The starting design is a 94-residue minibinder modelled against dynein light chain Tctex-type 1. Every statement here about binding rests on computed structures and computed rankings, with no experiment behind it.

Target: MEDYQAAEEAIESAIGGNAYQHSKVNQWTTNVVEQTLSQLTKLGKPFKYIVTCVIMQKNGAGLHTASSCFWDSSTDGSCTVRWENKTMYCIVSTFGLSI

Starting design: QPPSTLDVVVRDADGNESNKRVTLRDPRLRNVLIIYAVRVEDALLDVDVEQEAPNVVVIRITVRDKDDPDRVLAVITETITFDEDGATIETRRQ

A model of the two together, with the target as the first chain:
Amino acid sequence: MEDYQAAEEAIESAIGGNAYQHSKVNQWTTNVVEQTLSQLTKLGKPFKYIVTCVIMQKNGAGLHTASSCFWDSSTDGSCTVRWENKTMYCIVSTFGLSI
Amino acid sequence: QPPSTLDVVVRDADGNESNKRVTLRDPRLRNVLIIYAVRVEDALLDVDVEQEAPNVVVIRITVRDKDDPDRVLAVITETITFDEDGATIETRRQ
């Protein structure tokens, strides 16, 4: 799935190998969404993409995440990538809007 | 222990940026930091963030046509519900 791969690569590129750092997390989330969106745009499909990114610190709290997308038009490329390391979760969702 | 916070960072195709911080009112939710970023290509974004309950935050994202901002292309609602064990994130388009 091309959307999943784009998001996973963006996460790994932006934050892979890092432990949670409060001073960098805003930059990380921004980099993830921008890199994911850039990769999706390169596919040349007739969609407007919306990319969301959540980073959540692992501080005793878990992530139950139940991501649901309800689209009332035919879209493809909607996906959610759930990534984690020892100190944080990162969740990227992509949504394609028909042009 | 510091209270949990949610930072919402939004940037649209014109470079308009919105930053909002919500401090969660539920005292059971400590040391949880969530950073939420949204980006779109070729569209404008309006964001409203509301804490509907001490443990529930709703982020409403209105996607508008860049060339005709009165035209709404989609409304995306992110509902984040927190409990003692963690968070649940639900995304819905209207």

The binder's third strand, around L33 to V40, pairs backbone to backbone with the target strand running through V51, C53 and I55. Binder I35, A37 and R39 face a target helix carrying V25, T29 and V33, while binder I34, Y36, V38 and V40 lie across the target's sheet. The binder's sixth strand and tail make further contacts near target H64, S68 and F95.

The first trial, D7N, leaves the ranking about the same. Binder D7, on the first strand, has no steady contact with the target, and the neutral asparagine only grazes target N26. Charge seems to matter little this far out, and the mutation is not kept.

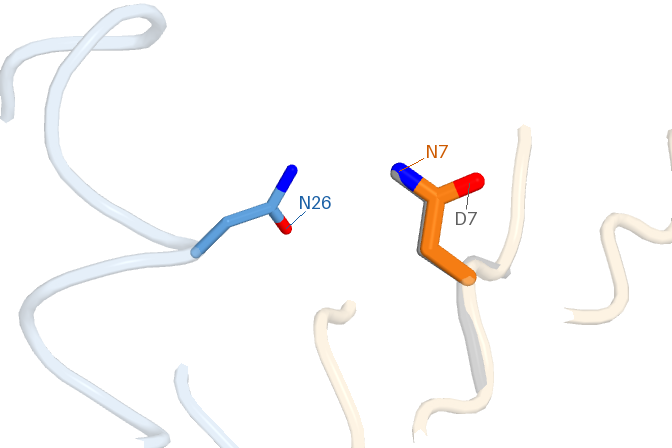
D7N near target N26, with the old side chain in gray, the new one in orange and target residues in blue. Here and below, any dashes link polar atoms that lie close in one sampled model; the text goes by what most predictions agree on, which may be fewer bonds.

E78G also makes no real difference to predicted binding. In the starting pose, binder E78 on the sixth strand just brushes target T52, so glycine has little contact to give up. The starting design remains the best design so far.

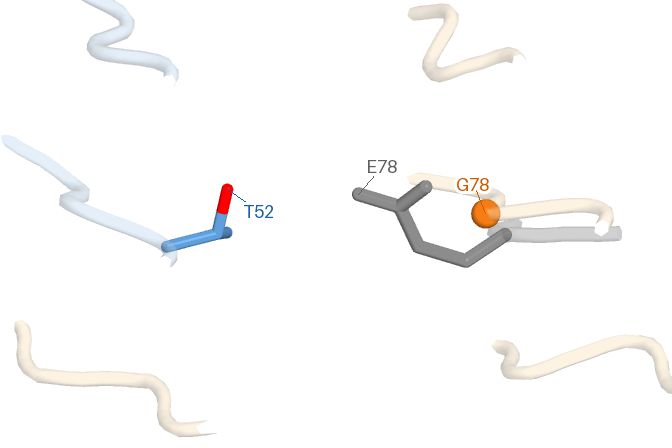
Close-up of E78G with target T52.

G86E ranks better and is carried forward. Binder G86, in a loop, only skims target A61, G62 and H64, whereas E86 forms a backbone hydrogen bond with target L63. Elsewhere, binder V75 gains a backbone pairing with target F70, and binder E78 now hydrogen-bonds to the target's sheet. Since the new bond at position 86 does not use the side chain, the benefit may come from how a less flexible residue seats the loop and its neighboring strand.

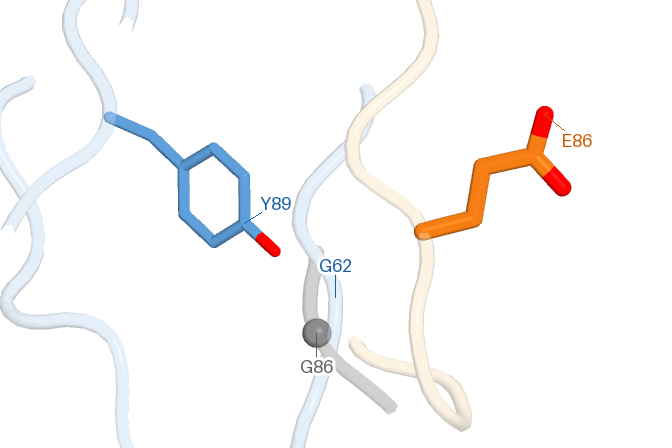
G86E with target G62 and Y89, the old binder laid onto the new pose.

With E78M, predicted binding is far weaker. In the best design so far, binder E78 hydrogen-bonds to target T52, S67 and S93. Methionine makes none of these bonds, resting against target V54 instead, and the pose shifts. The hydroxyl groups probably need a polar partner in this arrangement. That fits the harmless E78G, which was tried when the glutamate was hardly engaged.

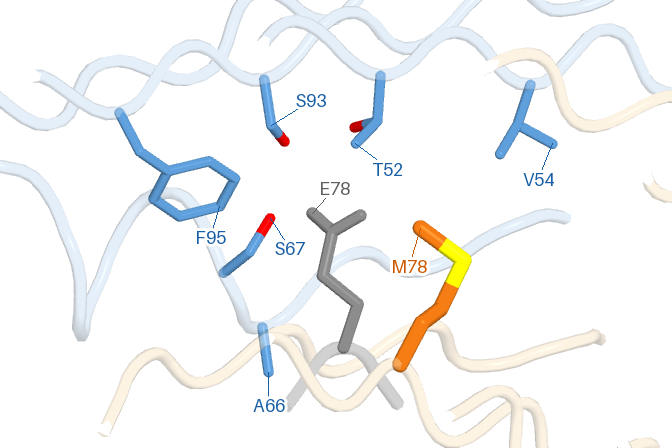
E78M among target T52, V54, S67 and S93.

V40A ranks about level and is not adopted. Binder V40, at the end of the third strand, packs against target I50, while alanine only lightly touches target L37, Y49 and I50. This hydrophobic contact appears dispensable, perhaps because other binder residues also cover that patch.

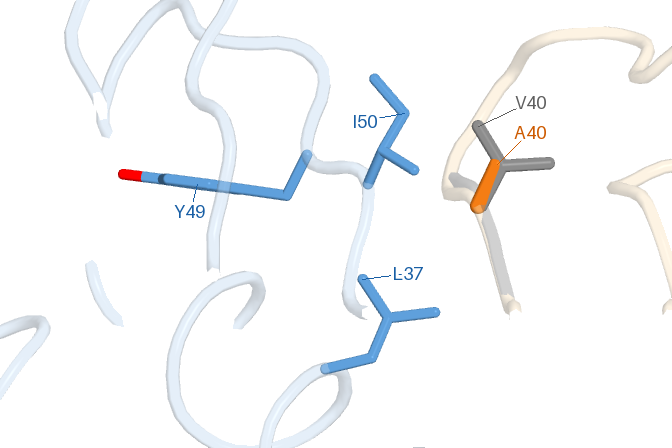
V40A beside target L37, Y49 and I50.

A37T likewise leaves predicted binding essentially unchanged, so the alanine stays. Binder A37 fits against the target helix at T29, T30 and V33 while its backbone pairs with target C53. Threonine preserves the pairing and adds a hydrogen bond to target T29, but loses the T30 contact. A small polar side chain seems to fit, though an extra hydrogen bond need not bring a gain.

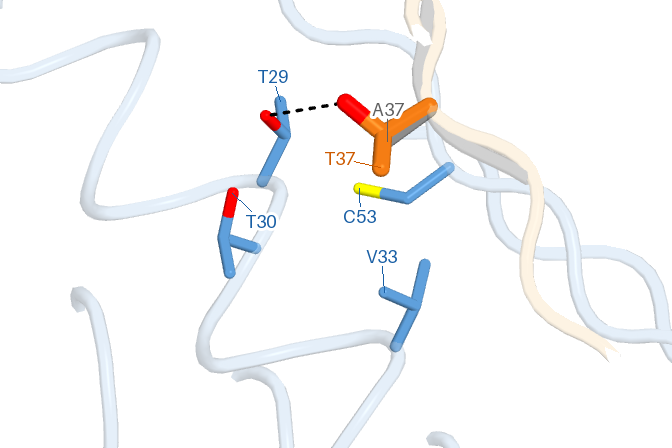
A37T with target T29, T30, V33 and C53.

The pair V9T/A37L ranks worse. Binder V9 has only glancing contact with target N26 and T30, and threonine has no steady contact. Leucine at binder position 37 still reaches target V33 but loses T29, T30 and the backbone pairing with C53. It may be too bulky to let the strands close where alanine and threonine fit, although this trial cannot separate the two mutations.

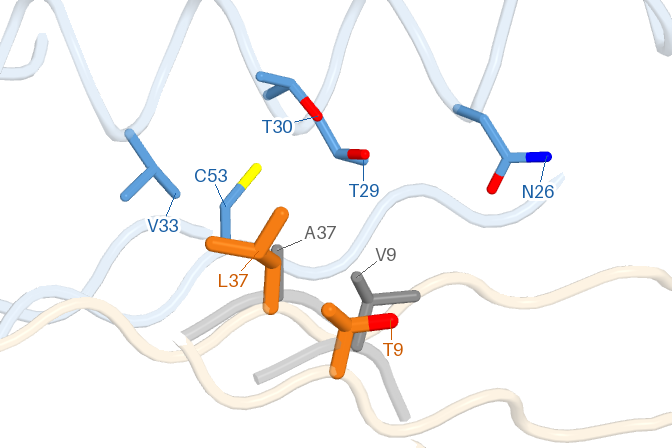
V9T/A37L with target N26, T29, T30, V33 and C53.

R39Y/E84Q makes predicted binding much weaker. Binder R39 lies against target V33, forms a salt bridge with target E34 and pairs its backbone with target V51. Tyrosine loses all of this, merely brushing target L37 and Y49, and the pose moves. Binder E84 has only faint contact with target G60 and G62, which glutamine drops. The rigid, uncharged ring is the likelier culprit, but it is not tested alone.

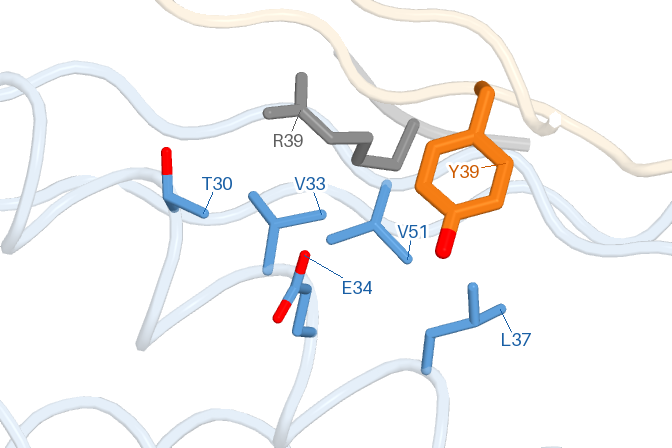
R39Y from R39Y/E84Q, with target V33, E34, L37 and V51.

A74Y ranks far worse. Binder A74, on the sixth strand, packs against target L97, and so does the tyrosine. The losses appear elsewhere: binder Y36 leaves target V54, and binder R39 no longer packs against target E34. The local contacts do not explain so large a drop, though a big ring may strain a fit that suits a methyl group.

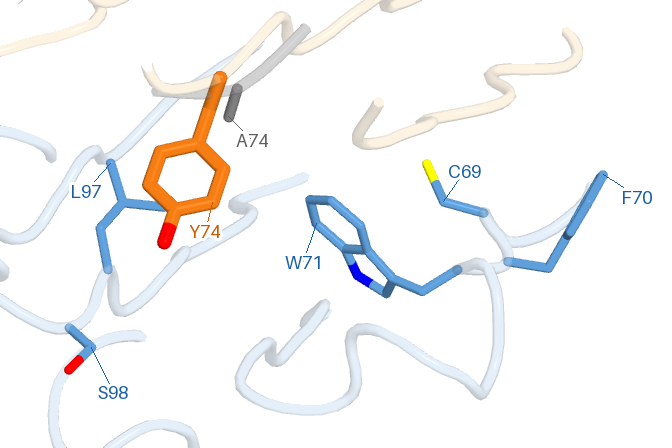
A74Y near target C69, F70, W71 and L97.

Predicted binding is weaker with D83N. Binder D83 pairs its backbone with target G62 and hydrogen-bonds to target H64. Asparagine, similar in size but uncharged, holds no steady contact. The pose shifts, and binder V75 and I76 lose their contacts with target F70 and C69. The aspartate may help seat the whole sixth strand. Its H64 bond alone is an unlikely explanation, since V40A loses that without penalty.

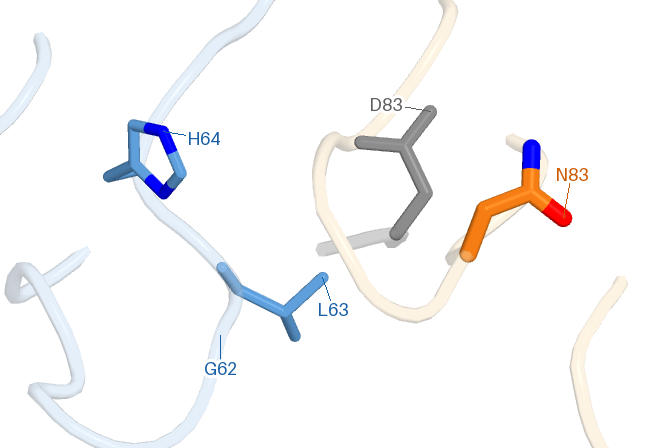
D83N with target G62, L63 and H64.

R30K ranks worse. Binder R30 sits in a loop with no steady target contact, and lysine keeps the positive charge while just reaching target N59. Farther off, binder E78 packs less against target S67 and binder I80 leaves target T65. Nothing at the mutated site accounts for the result.

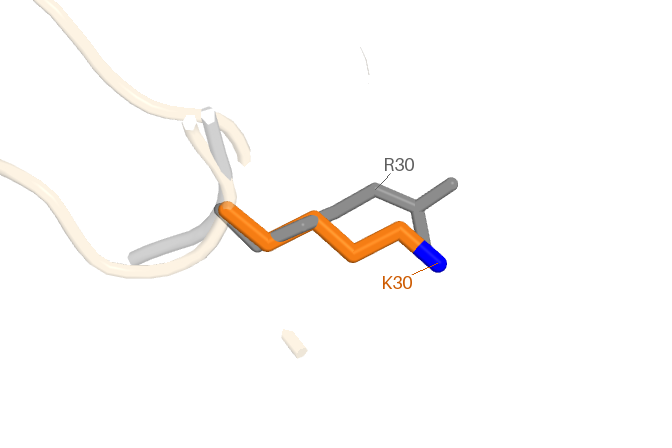
Close-up of R30K, with no target residue near enough to be drawn.

I35Y/R39K weakens predicted binding. Binder I35 nestles against target V25, N26 and T29. Tyrosine gives up T29, reaches target Y20 and hydrogen-bonds to target H22. Lysine at binder position 39 still lies along the helix but lacks the salt bridge with target E34. Both positions keep their backbone pairing. Either the larger ring or the shorter basic side chain could be responsible.

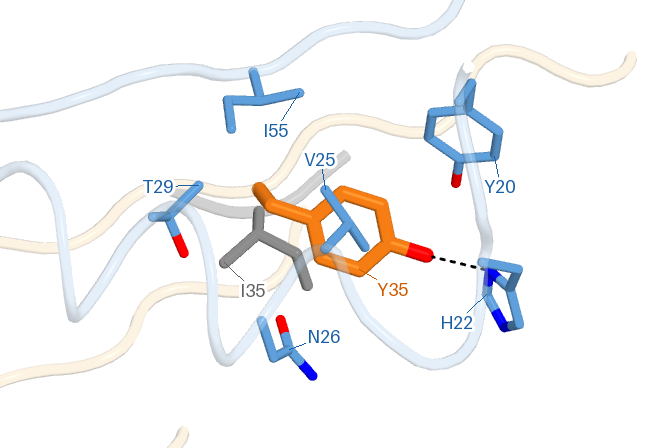
I35Y from I35Y/R39K, with target Y20, H22, V25, N26 and T29.

L73A/E78K ranks far worse. Alanine removes the packing of binder L73 against target K48. Lysine at binder position 78 still hydrogen-bonds to target T52 and S93 but loses S67. The pose shifts, and binder I34 and I35 come away from target M56 and V25. Together with E78M, this suggests that the hydroxyl cluster prefers glutamate once it is engaged, although L73A may share the blame.

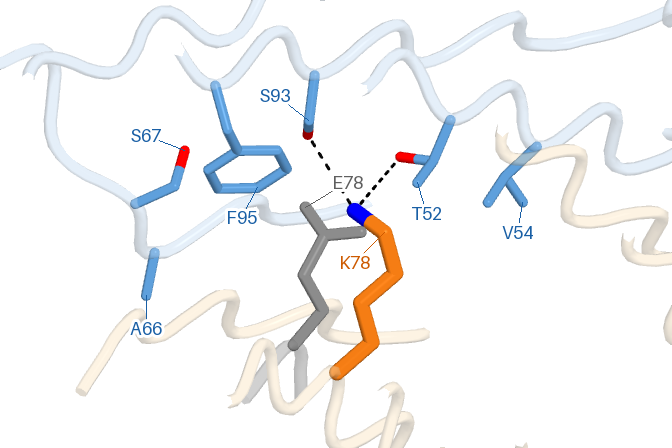
E78K from L73A/E78K, with target T52, S67 and S93.

L33D/E41N strengthens predicted binding and becomes the best design so far. Binder L33 packs against target H22 and V25, and aspartate trades the V25 contact for a hydrogen bond to H22. At the other end of the strand, binder N41 keeps the glutamate's bonds to the backbone of target Y49, adds a hydrogen bond to target T41 and packs against target L37 and Y49. Short polar side chains plausibly secure both ends of the strand, but neither mutation can be credited alone.

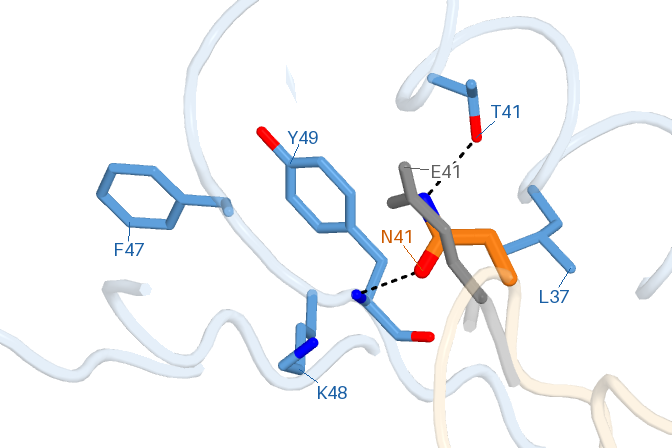
E41N from L33D/E41N, with target L37, T41 and Y49.

Applied to this new background, I35Y/R39K ranks worse. Binder Y35 now touches the same target residues as the isoleucine, V25, N26 and T29, and binder K39 keeps the salt bridge with target E34. A missing salt bridge therefore cannot explain both results for this pair. The contacts show no clear cause, and side-chain shape may matter in ways they do not capture.

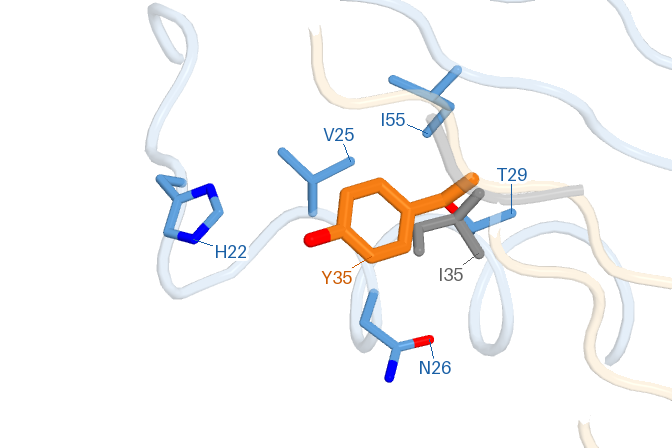
I35Y from I35Y/R39K, with target H22, V25, N26, T29 and I55.

K66P/V75I has little effect on the ranking and is left behind. Binder K66, in a loop, has no steady target contact, and proline only grazes target K48. Binder position 75 meets target F70 through a backbone hydrogen bond, which isoleucine preserves, as might be expected of two branched residues that both suit strands.

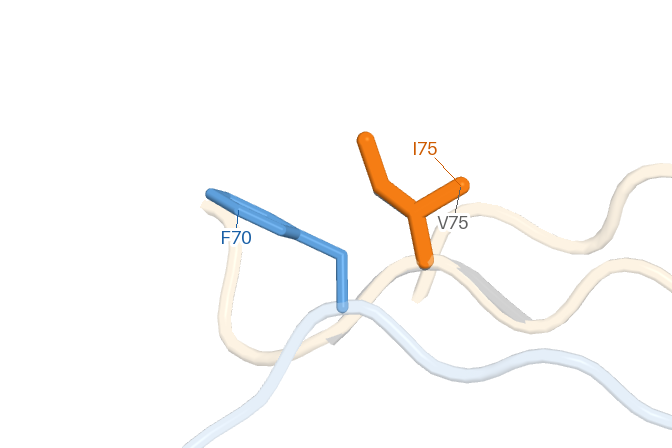
V75I from K66P/V75I, with target F70.

With I35V, predicted binding holds steady, and the isoleucine is retained. Binder V35 covers the same target V25, N26 and T29 and keeps the backbone pairing with target I55. A slightly smaller branched side chain appears sufficient for this part of the helix.

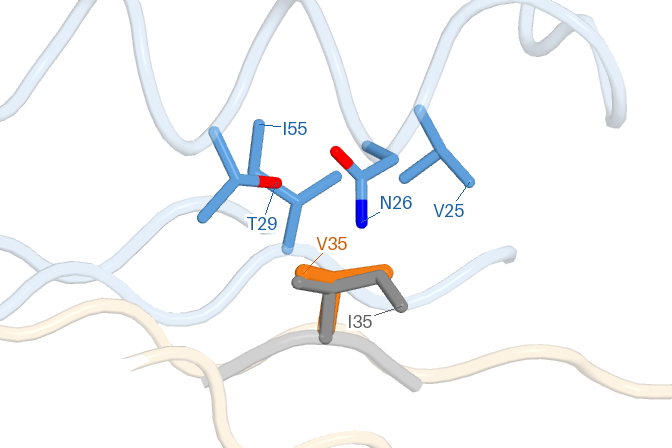
I35V with target V25, N26, T29 and I55.

The best design overall carries L33D/E41N/G86E. It ranks far better than the start, and its interface is predicted with confidence.

Final design: QPPSTLDVVVRDADGNESNKRVTLRDPRLRNVDIIYAVRVNDALLDVDVEQEAPNVVVIRITVRDKDDPDRVLAVITETITFDEDEATIETRRQ

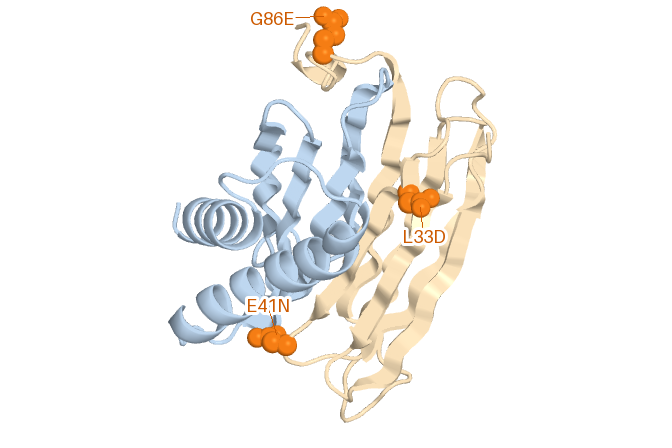
The whole final complex, with the target in pale blue, the binder in pale orange and the side chains that differ from the start as orange spheres.

For this target, the predictions favor a binder that pairs strands along both edges of the target's sheet. One stretch, binder positions 35 to 41, follows target I55 to Y49. The other, binder positions 75 to 83, follows target F70 to G62. Between them, binder I34, Y36, I76 and F82 cover target M56, V54, I50 and F95 with hydrophobic side chains.

Facing the target helix, the favored binder residues are isoleucine or valine at 35, alanine or threonine at 37, and arginine at 39 beside target E34. Aspartate at binder 33 and asparagine at binder 41, tested only together, supply polar partners for target H22 and T41. On the other edge, the models prefer binder A74 against target L97, binder E78 among the hydroxyls of target T52, S67 and S93, and binder D83 by target G62. Glutamate is favored over glycine at binder 86, perhaps for the loop's shape, as it has no steady target contact in the final model.

The predictions argue against a large ring at binder 74, methionine in place of an engaged E78, and neutralizing D83. They also disfavor R30K, for reasons the contacts leave open. Bulkier residues at binder 35 or 37, replacements for R39 and lysine at 78 look risky too, though each was tried only alongside another mutation.